# A nanobody against bacterial L-rhamnose mutarotase

The target is a bacterial L-rhamnose mutarotase, and the binder is a 124-residue nanobody, numbered sequentially rather than by an antibody scheme. Every structure and binding outcome here is predicted, not measured.

Target sequence: MVKTFAQALDLVDDPLRIAEYERHHREAWPEVIHGLRSIGIRDLRIWRTGTRLFMTLQVPDDFNPAHDYQSYAEDPRCRAWDELMRDYQRRVPSADPSDGGWWTPMTEIFNLEEQDQ

Starting design: EVQLVESGGGLVQPGGSLRLSCAASGRLFRIITMGWYRQAPGKGRELVAGINVARGSTGYADSVKGRFTISRDNAKNTLYLQMNSLRPEDTAVYYCAFLVRFDSSFFALEETYWGQGTLVTVSS

The two are predicted to dock like this:
Amino acid sequence: MVKTFAQALDLVDDPLRIAEYERHHREAWPEVIHGLRSIGIRDLRIWRTGTRLFMTLQVPDDFNPAHDYQSYAEDPRCRAWDELMRDYQRRVPSADPSDGGWWTPMTEIFNLEEQDQ
Amino acid sequence: EVQLVESGGGLVQPGGSLRLSCAASGRLFRIITMGWYRQAPGKGRELVAGINVARGSTGYADSVKGRFTISRDNAKNTLYLQMNSLRPEDTAVYYCAFLVRFDSSFFALEETYWGQGTLVTVSS
Repeated sequence: MVKTFAQALDLVDDPLRIAEYERHHREAWPEVIHGLRSIGIRDLRIWRTGTRLFMTLQVPDDFNPAHDYQSYAEDPRCRAWDELMRDYQRRVPSADPSDGGWWTPMTEIFNLEEQDQ
Repeated sequence: EVQLVESGGGLVQPGGSLRLSCAASGRLFRIITMGWYRQAPGKGRELVAGINVARGSTGYADSVKGRFTISRDNAKNTLYLQMNSLRPEDTAVYYCAFLVRFDSSFFALEETYWGQGTLVTVSS
């Protein structure tokens, strides 16, 4: 079984920066890709409409992010990637301004598989 | 491995006081909230008091306002609950919980860590 999360983020409203952001993700650094897989992420997909990003990710039911997150967070290339993304990514308006994070988790409000036939 | 360990529970007479402690060990990364919950026999687990770490703000259940005080020691990652004017209705297993965030430019992941619980019994 897997757990699925959905999260939202904005991009700077600049068409050239948006194009650069998309190119960076088509050419994502191997160390970052390795880091995401090593902490146990099975699937991660990012979609865009205008300046809004939507992301889903899947992890196993027994996923424990603390297990390998330190290695990911301390990797110099992963840190450099995170710093680079600060040029493009903006928090959504609903984000808590005291939260120094990036993506905003979304609440699942409907799941067809949980409905009676 | 993250572990939360509660201490300070016990048997106390009505009107008495207890101070609960919750010590965290392991890597917690970024703590979002800290809280005390309690579960009386046959009842669900309920929030008693909480702290938002970034804002430093606290909140309390109506049933404990004015009697309980939540506090923390940032340097030691320790959470406290001072319980005064205890009543038989406060009898429960008390749990501490930390909501922890693991962030990057690719994701925001969260996990709630719970302690094992410490029993508080208030009786004559």

The starting design sits mainly on its CDR3 loop. Binder Phe106 and Phe107 lie against a largely hydrophobic surface formed by target helices and strands, while Ser104 and Ser105 make hydrogen bonds alongside. CDR1 reaches the target helix around Tyr69, and binder arginines pair with target Glu74, Asp96 and Asp99. Each variant is compared with the baseline, the best design so far.

## S104I

Binder Ser104, swapped here for isoleucine, rests against target Tyr72 and hydrogen-bonds to it. The variant ranks far worse and cannot be placed with confidence. A branched hydrocarbon may be too bulky where a small hydroxyl fits.

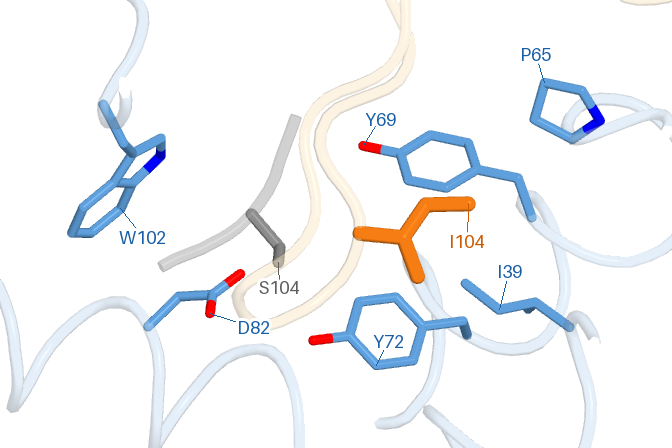
S104I laid onto the baseline pose near target Tyr69, Tyr72 and Asp82, with the old side chain gray, the new one orange and target residues blue. Throughout, dashed lines are the polar contacts of just the one model drawn; the text counts only contacts that most of the models share.

## F29T and F107V

Both swaps remove a ring: binder Phe29 touches target Ala66, Tyr69 and Gln70, and Phe107 touches target Leu36, Ile39, Ile41, Tyr69 and Tyr72. Predicted affinity decreases sharply, and no reliable pose emerges. The shorter side chains probably leave hydrophobic surface uncovered, though either could be responsible.

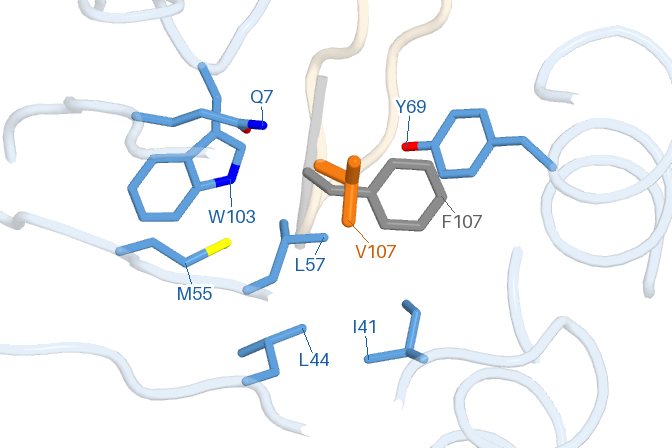
F107V near target Ile41, Leu44 and Tyr69.

## L109I

Binder Leu109 contacts target Phe5, Leu57 and Phe63. With isoleucine there, the ranking holds about level. The new side chain keeps Phe63 and trades the others for target Pro65, while binder Ala54, Glu110 and Glu111 gain contacts. This patch seems to accept different hydrophobic shapes. The baseline stays.

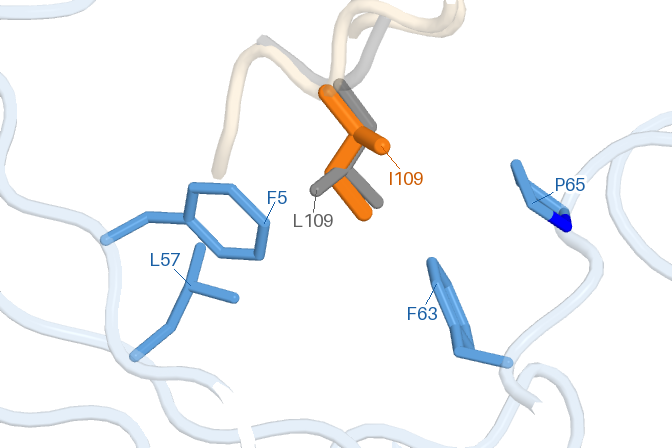
L109I among target Phe5, Leu57, Phe63 and Pro65.

## S104P

Proline replaces binder Ser104, the partner of target Tyr72. This design ranks far worse, with no dependable placement. Proline removes the hydroxyl and constrains the backbone, which may distort the loop.

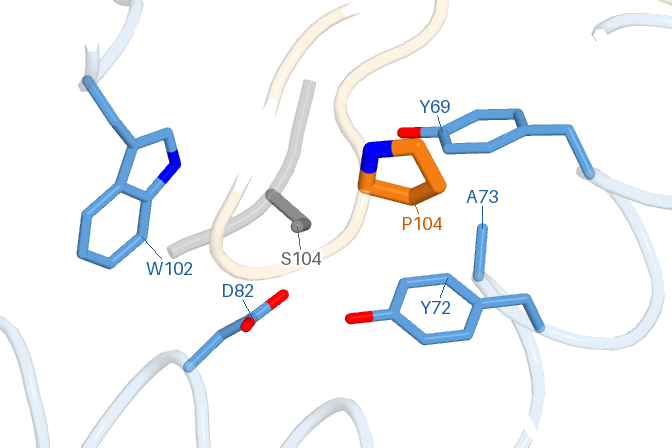
S104P laid onto the baseline pose near target Tyr69, Tyr72 and Trp102.

## S104R and A108R

Arginines replace binder Ser104, beside target Tyr72, and Ala108, which touches target Trp103 and Pro105 and makes a backbone hydrogen bond to target Gln7. Predicted affinity decreases steeply and the pose is uncertain. The earlier single swaps make position 104 the likelier cause.

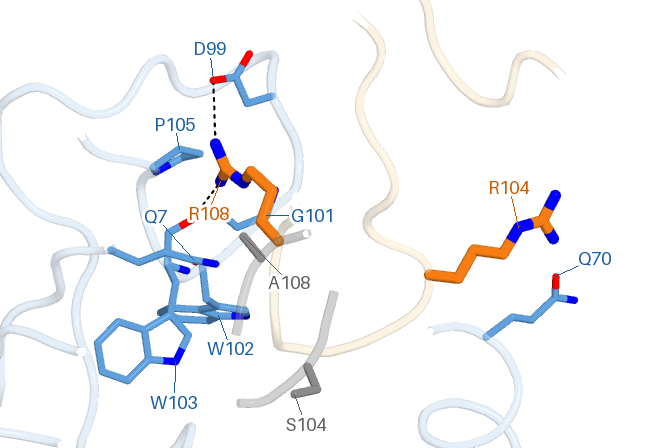
S104R and A108R near target Gln7, Gln70, Asp99 and Trp103.

## D103S and S105W

Binder Asp103 touches target Trp102, makes a backbone hydrogen bond to Tyr69 and sits near the like-charged Asp99. Binder Ser105 hydrogen-bonds with target Trp81, Asp82, Gln89 and Trp103. Changed to serine and tryptophan, they yield a far worse ranking and no trustworthy pose. An indole plausibly crowds that polar network, but the swaps are not separated.

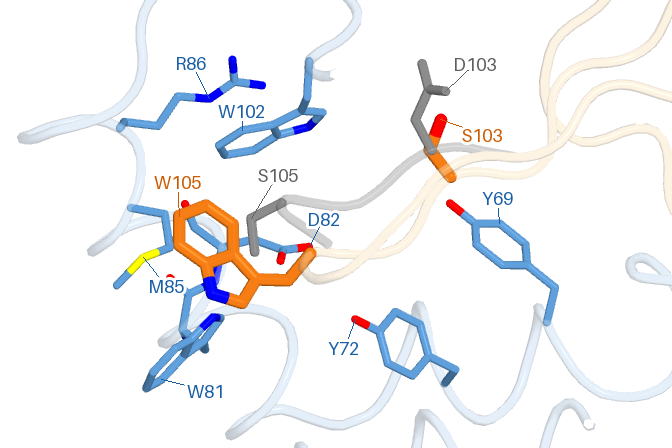
D103S and S105W laid onto the baseline pose near target Tyr69, Trp81 and Asp82.

## L109W

Tryptophan takes the place of binder Leu109 against target Phe5, Leu57 and Phe63. Predicted affinity is essentially unchanged. The ring keeps those partners and adds target Val59 and Pro65, and binder Arg101 gains a hydrogen bond to the target Trp103 backbone. There appears to be room here, but filling it earns nothing, so leucine stays.

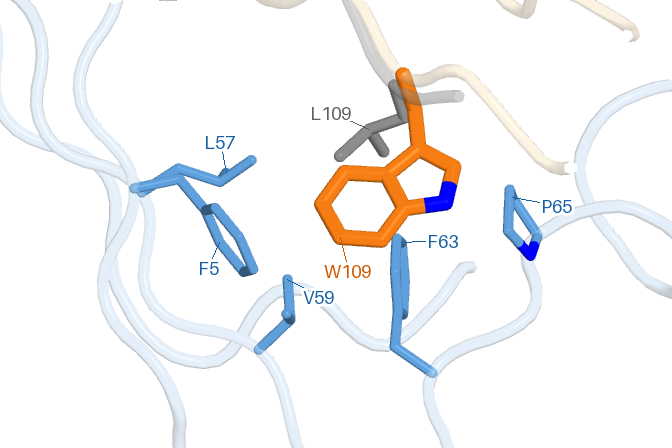
L109W with target Phe5, Leu57, Val59, Phe63 and Pro65.

## S105T and F106W

These swaps enlarge binder Ser105, in its polar network, and Phe106, which lies against target His25, Val32, Leu36, Leu44, Ile46 and Trp81. The variant ranks about the same. Trp106 keeps the same partners, and Thr105 still hydrogen-bonds to target Asp82 and Trp103, though not to Trp81 or Gln89. Retaining a hydroxyl and a ring likely preserves the fit. Neither swap is kept.

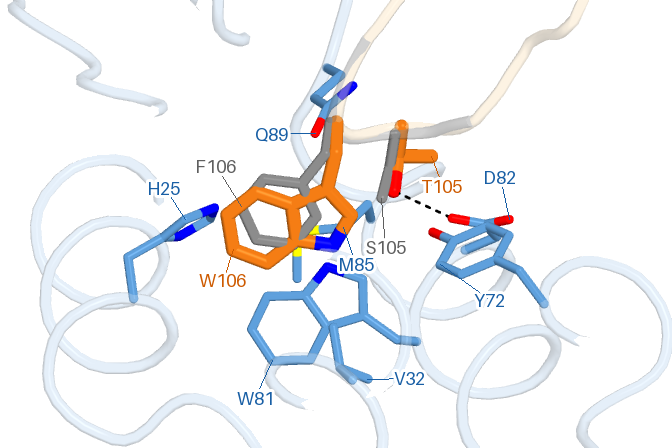
S105T and F106W near target His25, Val32, Trp81 and Asp82.

## S104Y and A108V

Binder Ser104, against target Tyr72, becomes tyrosine, and Ala108, against target Trp103 and Pro105, becomes valine. The pair ranks far worse and finds no convincing pose. Tyrosine carries its hydroxyl on a large ring, so crowding at 104 is again plausible, although valine may contribute.

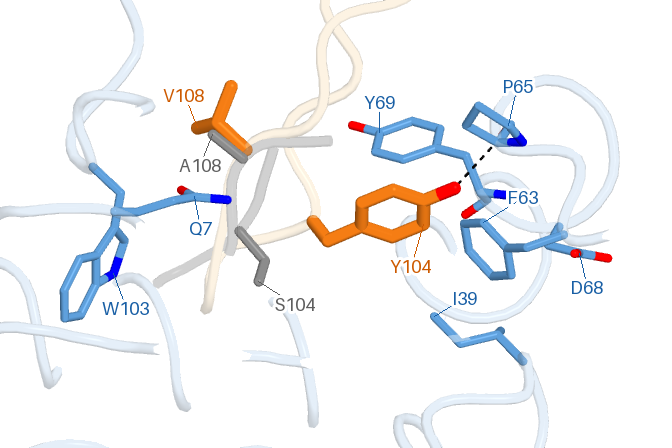
S104Y and A108V near target Gln7, Tyr69 and Trp103.

## F106M

Methionine replaces binder Phe106 in the pocket lined by target His25, Val32, Leu36, Leu44, Ile46 and Trp81. Predicted affinity barely moves. Met106 reaches only His25, Leu36 and Trp81, so a flexible hydrophobic chain apparently suffices. Binder Ser104 also loses its hydrogen bond to target Tyr72, suggesting that its size or backbone shape matters more than that bond. The baseline is unchanged.

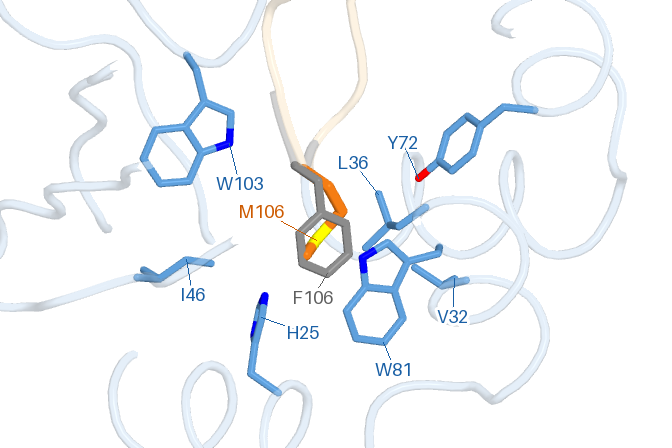
F106M near target His25, Leu36, Ile46 and Trp81.

## A108R and E111M

Binder Ala108, beside target Gln7, Trp103 and Pro105, becomes arginine, and Glu111, which only grazes target Pro65, becomes methionine. Predicted affinity increases, and both swaps enter the baseline. Arg108 keeps alanine's contacts and adds a salt bridge to target Asp99, while Met111 settles against target Asn64 and Pro65. Binder Arg27 and Phe29 lose some packing. Charge pairing and added nonpolar contact could each explain the gain, and the result further implicates S104R in the earlier arginine pair.

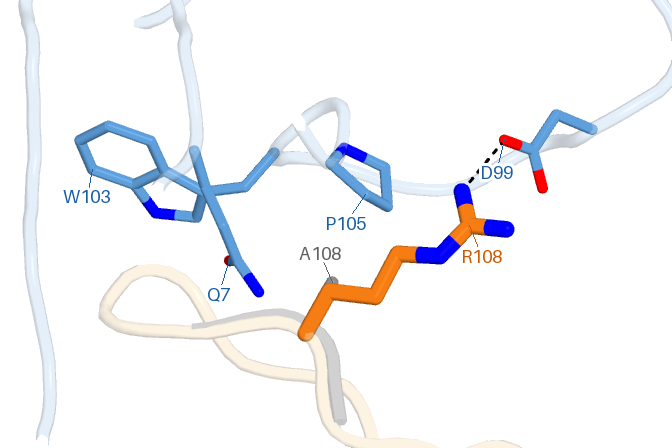
A108R with target Gln7, Asp99, Trp103 and Pro105.

## F102V

Binder Phe102, which covers target Pro65, Ala66 and Tyr69, shrinks to valine. The variant ranks better and becomes the baseline. Val102 touches only Tyr69, but binder Met111 now reaches target Ala66 and Tyr69, and binder Glu1 gains a backbone hydrogen bond to target Gln70. Removing the ring may make room for methionine. That apparently outweighs the losses, which include the salt bridge from binder Arg55 to target Asp96.

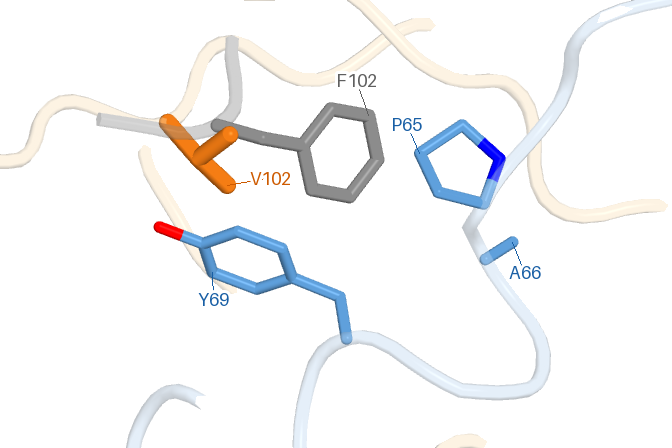
F102V beside target Pro65, Ala66 and Tyr69.

## S105D and F107Y

Binder Ser105, bonded to target Trp81 and Asp82, becomes aspartate, and Phe107, against target Leu36, Ile39 and Ile41, becomes tyrosine. Predicted affinity decreases greatly, leaving the pose unresolved. Either swap could clash chemically: one puts a negative charge by Asp82, the other a hydroxyl among hydrocarbons.

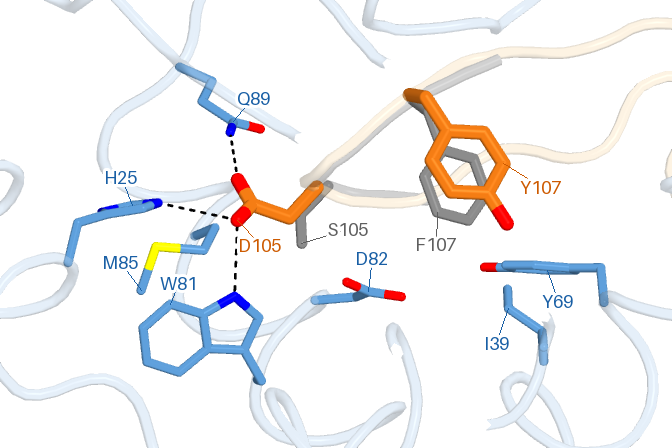
S105D and F107Y near target Ile39, Tyr69, Trp81 and Asp82.

## F107I and M111Y

Isoleucine replaces binder Phe107, which spans target Leu36, Ile39, Ile41, Tyr69 and Tyr72. Tyrosine replaces binder Met111, on target Pro65, Ala66 and Tyr69. The result ranks far worse. Ile107 retains only Leu36 and Ile41, Tyr111 shifts toward target Phe63 and Asn64, and binder Glu1 and Thr112 lose backbone hydrogen bonds. Both positions let go of Tyr69, which may underlie the drop.

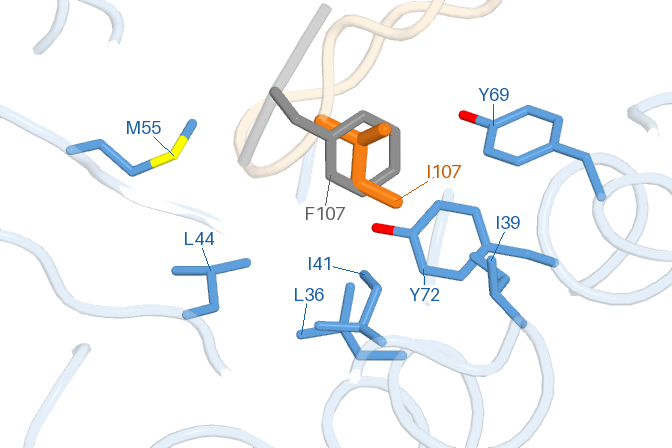
F107I near target Leu36, Ile39, Ile41, Tyr69 and Tyr72.

## R30W

Binder Arg30 in CDR1 now only brushes target Asp99 and Gly100. With tryptophan there, predicted affinity decreases sharply. Trp30 makes equally faint contact with target Ser98 and Asp99, while binder Met111 loses target Tyr69 and Thr112 loses its bond to target Asn64. The local contacts do not explain so large a fall, though removing positive charge near Asp99 may matter.

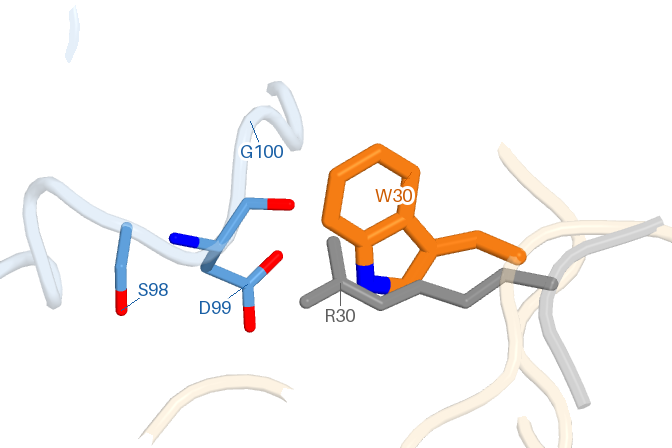
R30W near target Ser98, Asp99 and Gly100.

## F107I and E110D

Binder Phe107 again gives up its hydrophobic seat to isoleucine, and Glu110, scarcely touching target Pro65, shortens to aspartate. This variant ranks far worse. Ile107 makes only glancing contacts, including target Ile41 and Tyr69, and Asp110 has no steady partner. The missing ring is the likelier cause, since every variant changing Phe107 falls heavily, although none changes it alone.

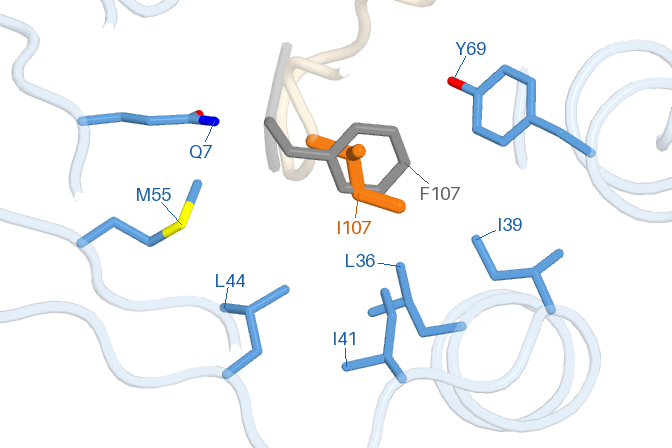
F107I near target Leu36, Ile39, Ile41 and Tyr69.

## What this target wants from a binder

The best design carries F102V, A108R and E111M. It ranks far better than the start, with a moderately confident predicted interface.

Final design: EVQLVESGGGLVQPGGSLRLSCAASGRLFRIITMGWYRQAPGKGRELVAGINVARGSTGYADSVKGRFTISRDNAKNTLYLQMNSLRPEDTAVYYCAFLVRVDSSFFRLEMTYWGQGTLVTVSS

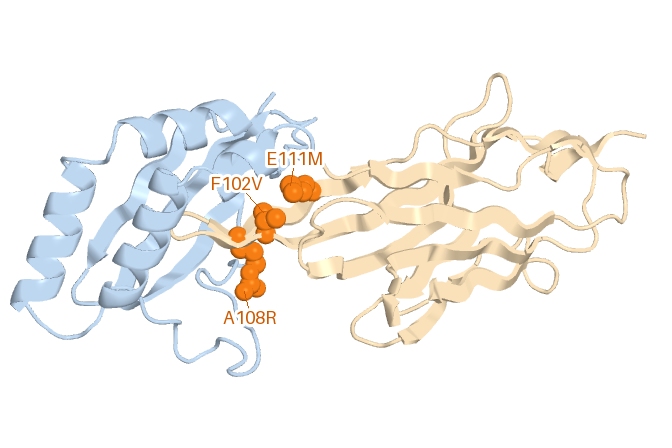
The final complex, with the target pale blue, the binder pale orange and side chains that differ from the start as orange spheres.

The predictions favor a CDR3 anchored by binder positions 104 to 107: serine at 104 beside target Tyr72, a small hydroxyl side chain at 105 by target Asp82, a sizeable hydrophobic residue at 106 against target Trp81, and phenylalanine at 107 between target Leu36 and Tyr69. Positions 106 and 109 accept several hydrophobic shapes without predicted gain.

Around that core, the models prefer binder Arg108, paired with target Asp99, together with Met111 along target Pro65, Ala66 and Tyr69. In that setting, valine at binder 102 is favored over phenylalanine.

The predictions argue against bulk or proline at binder 104 and tryptophan in place of Arg30. On evidence from paired swaps only, they also discourage replacing Phe107 or putting a large or acidic side chain at 105.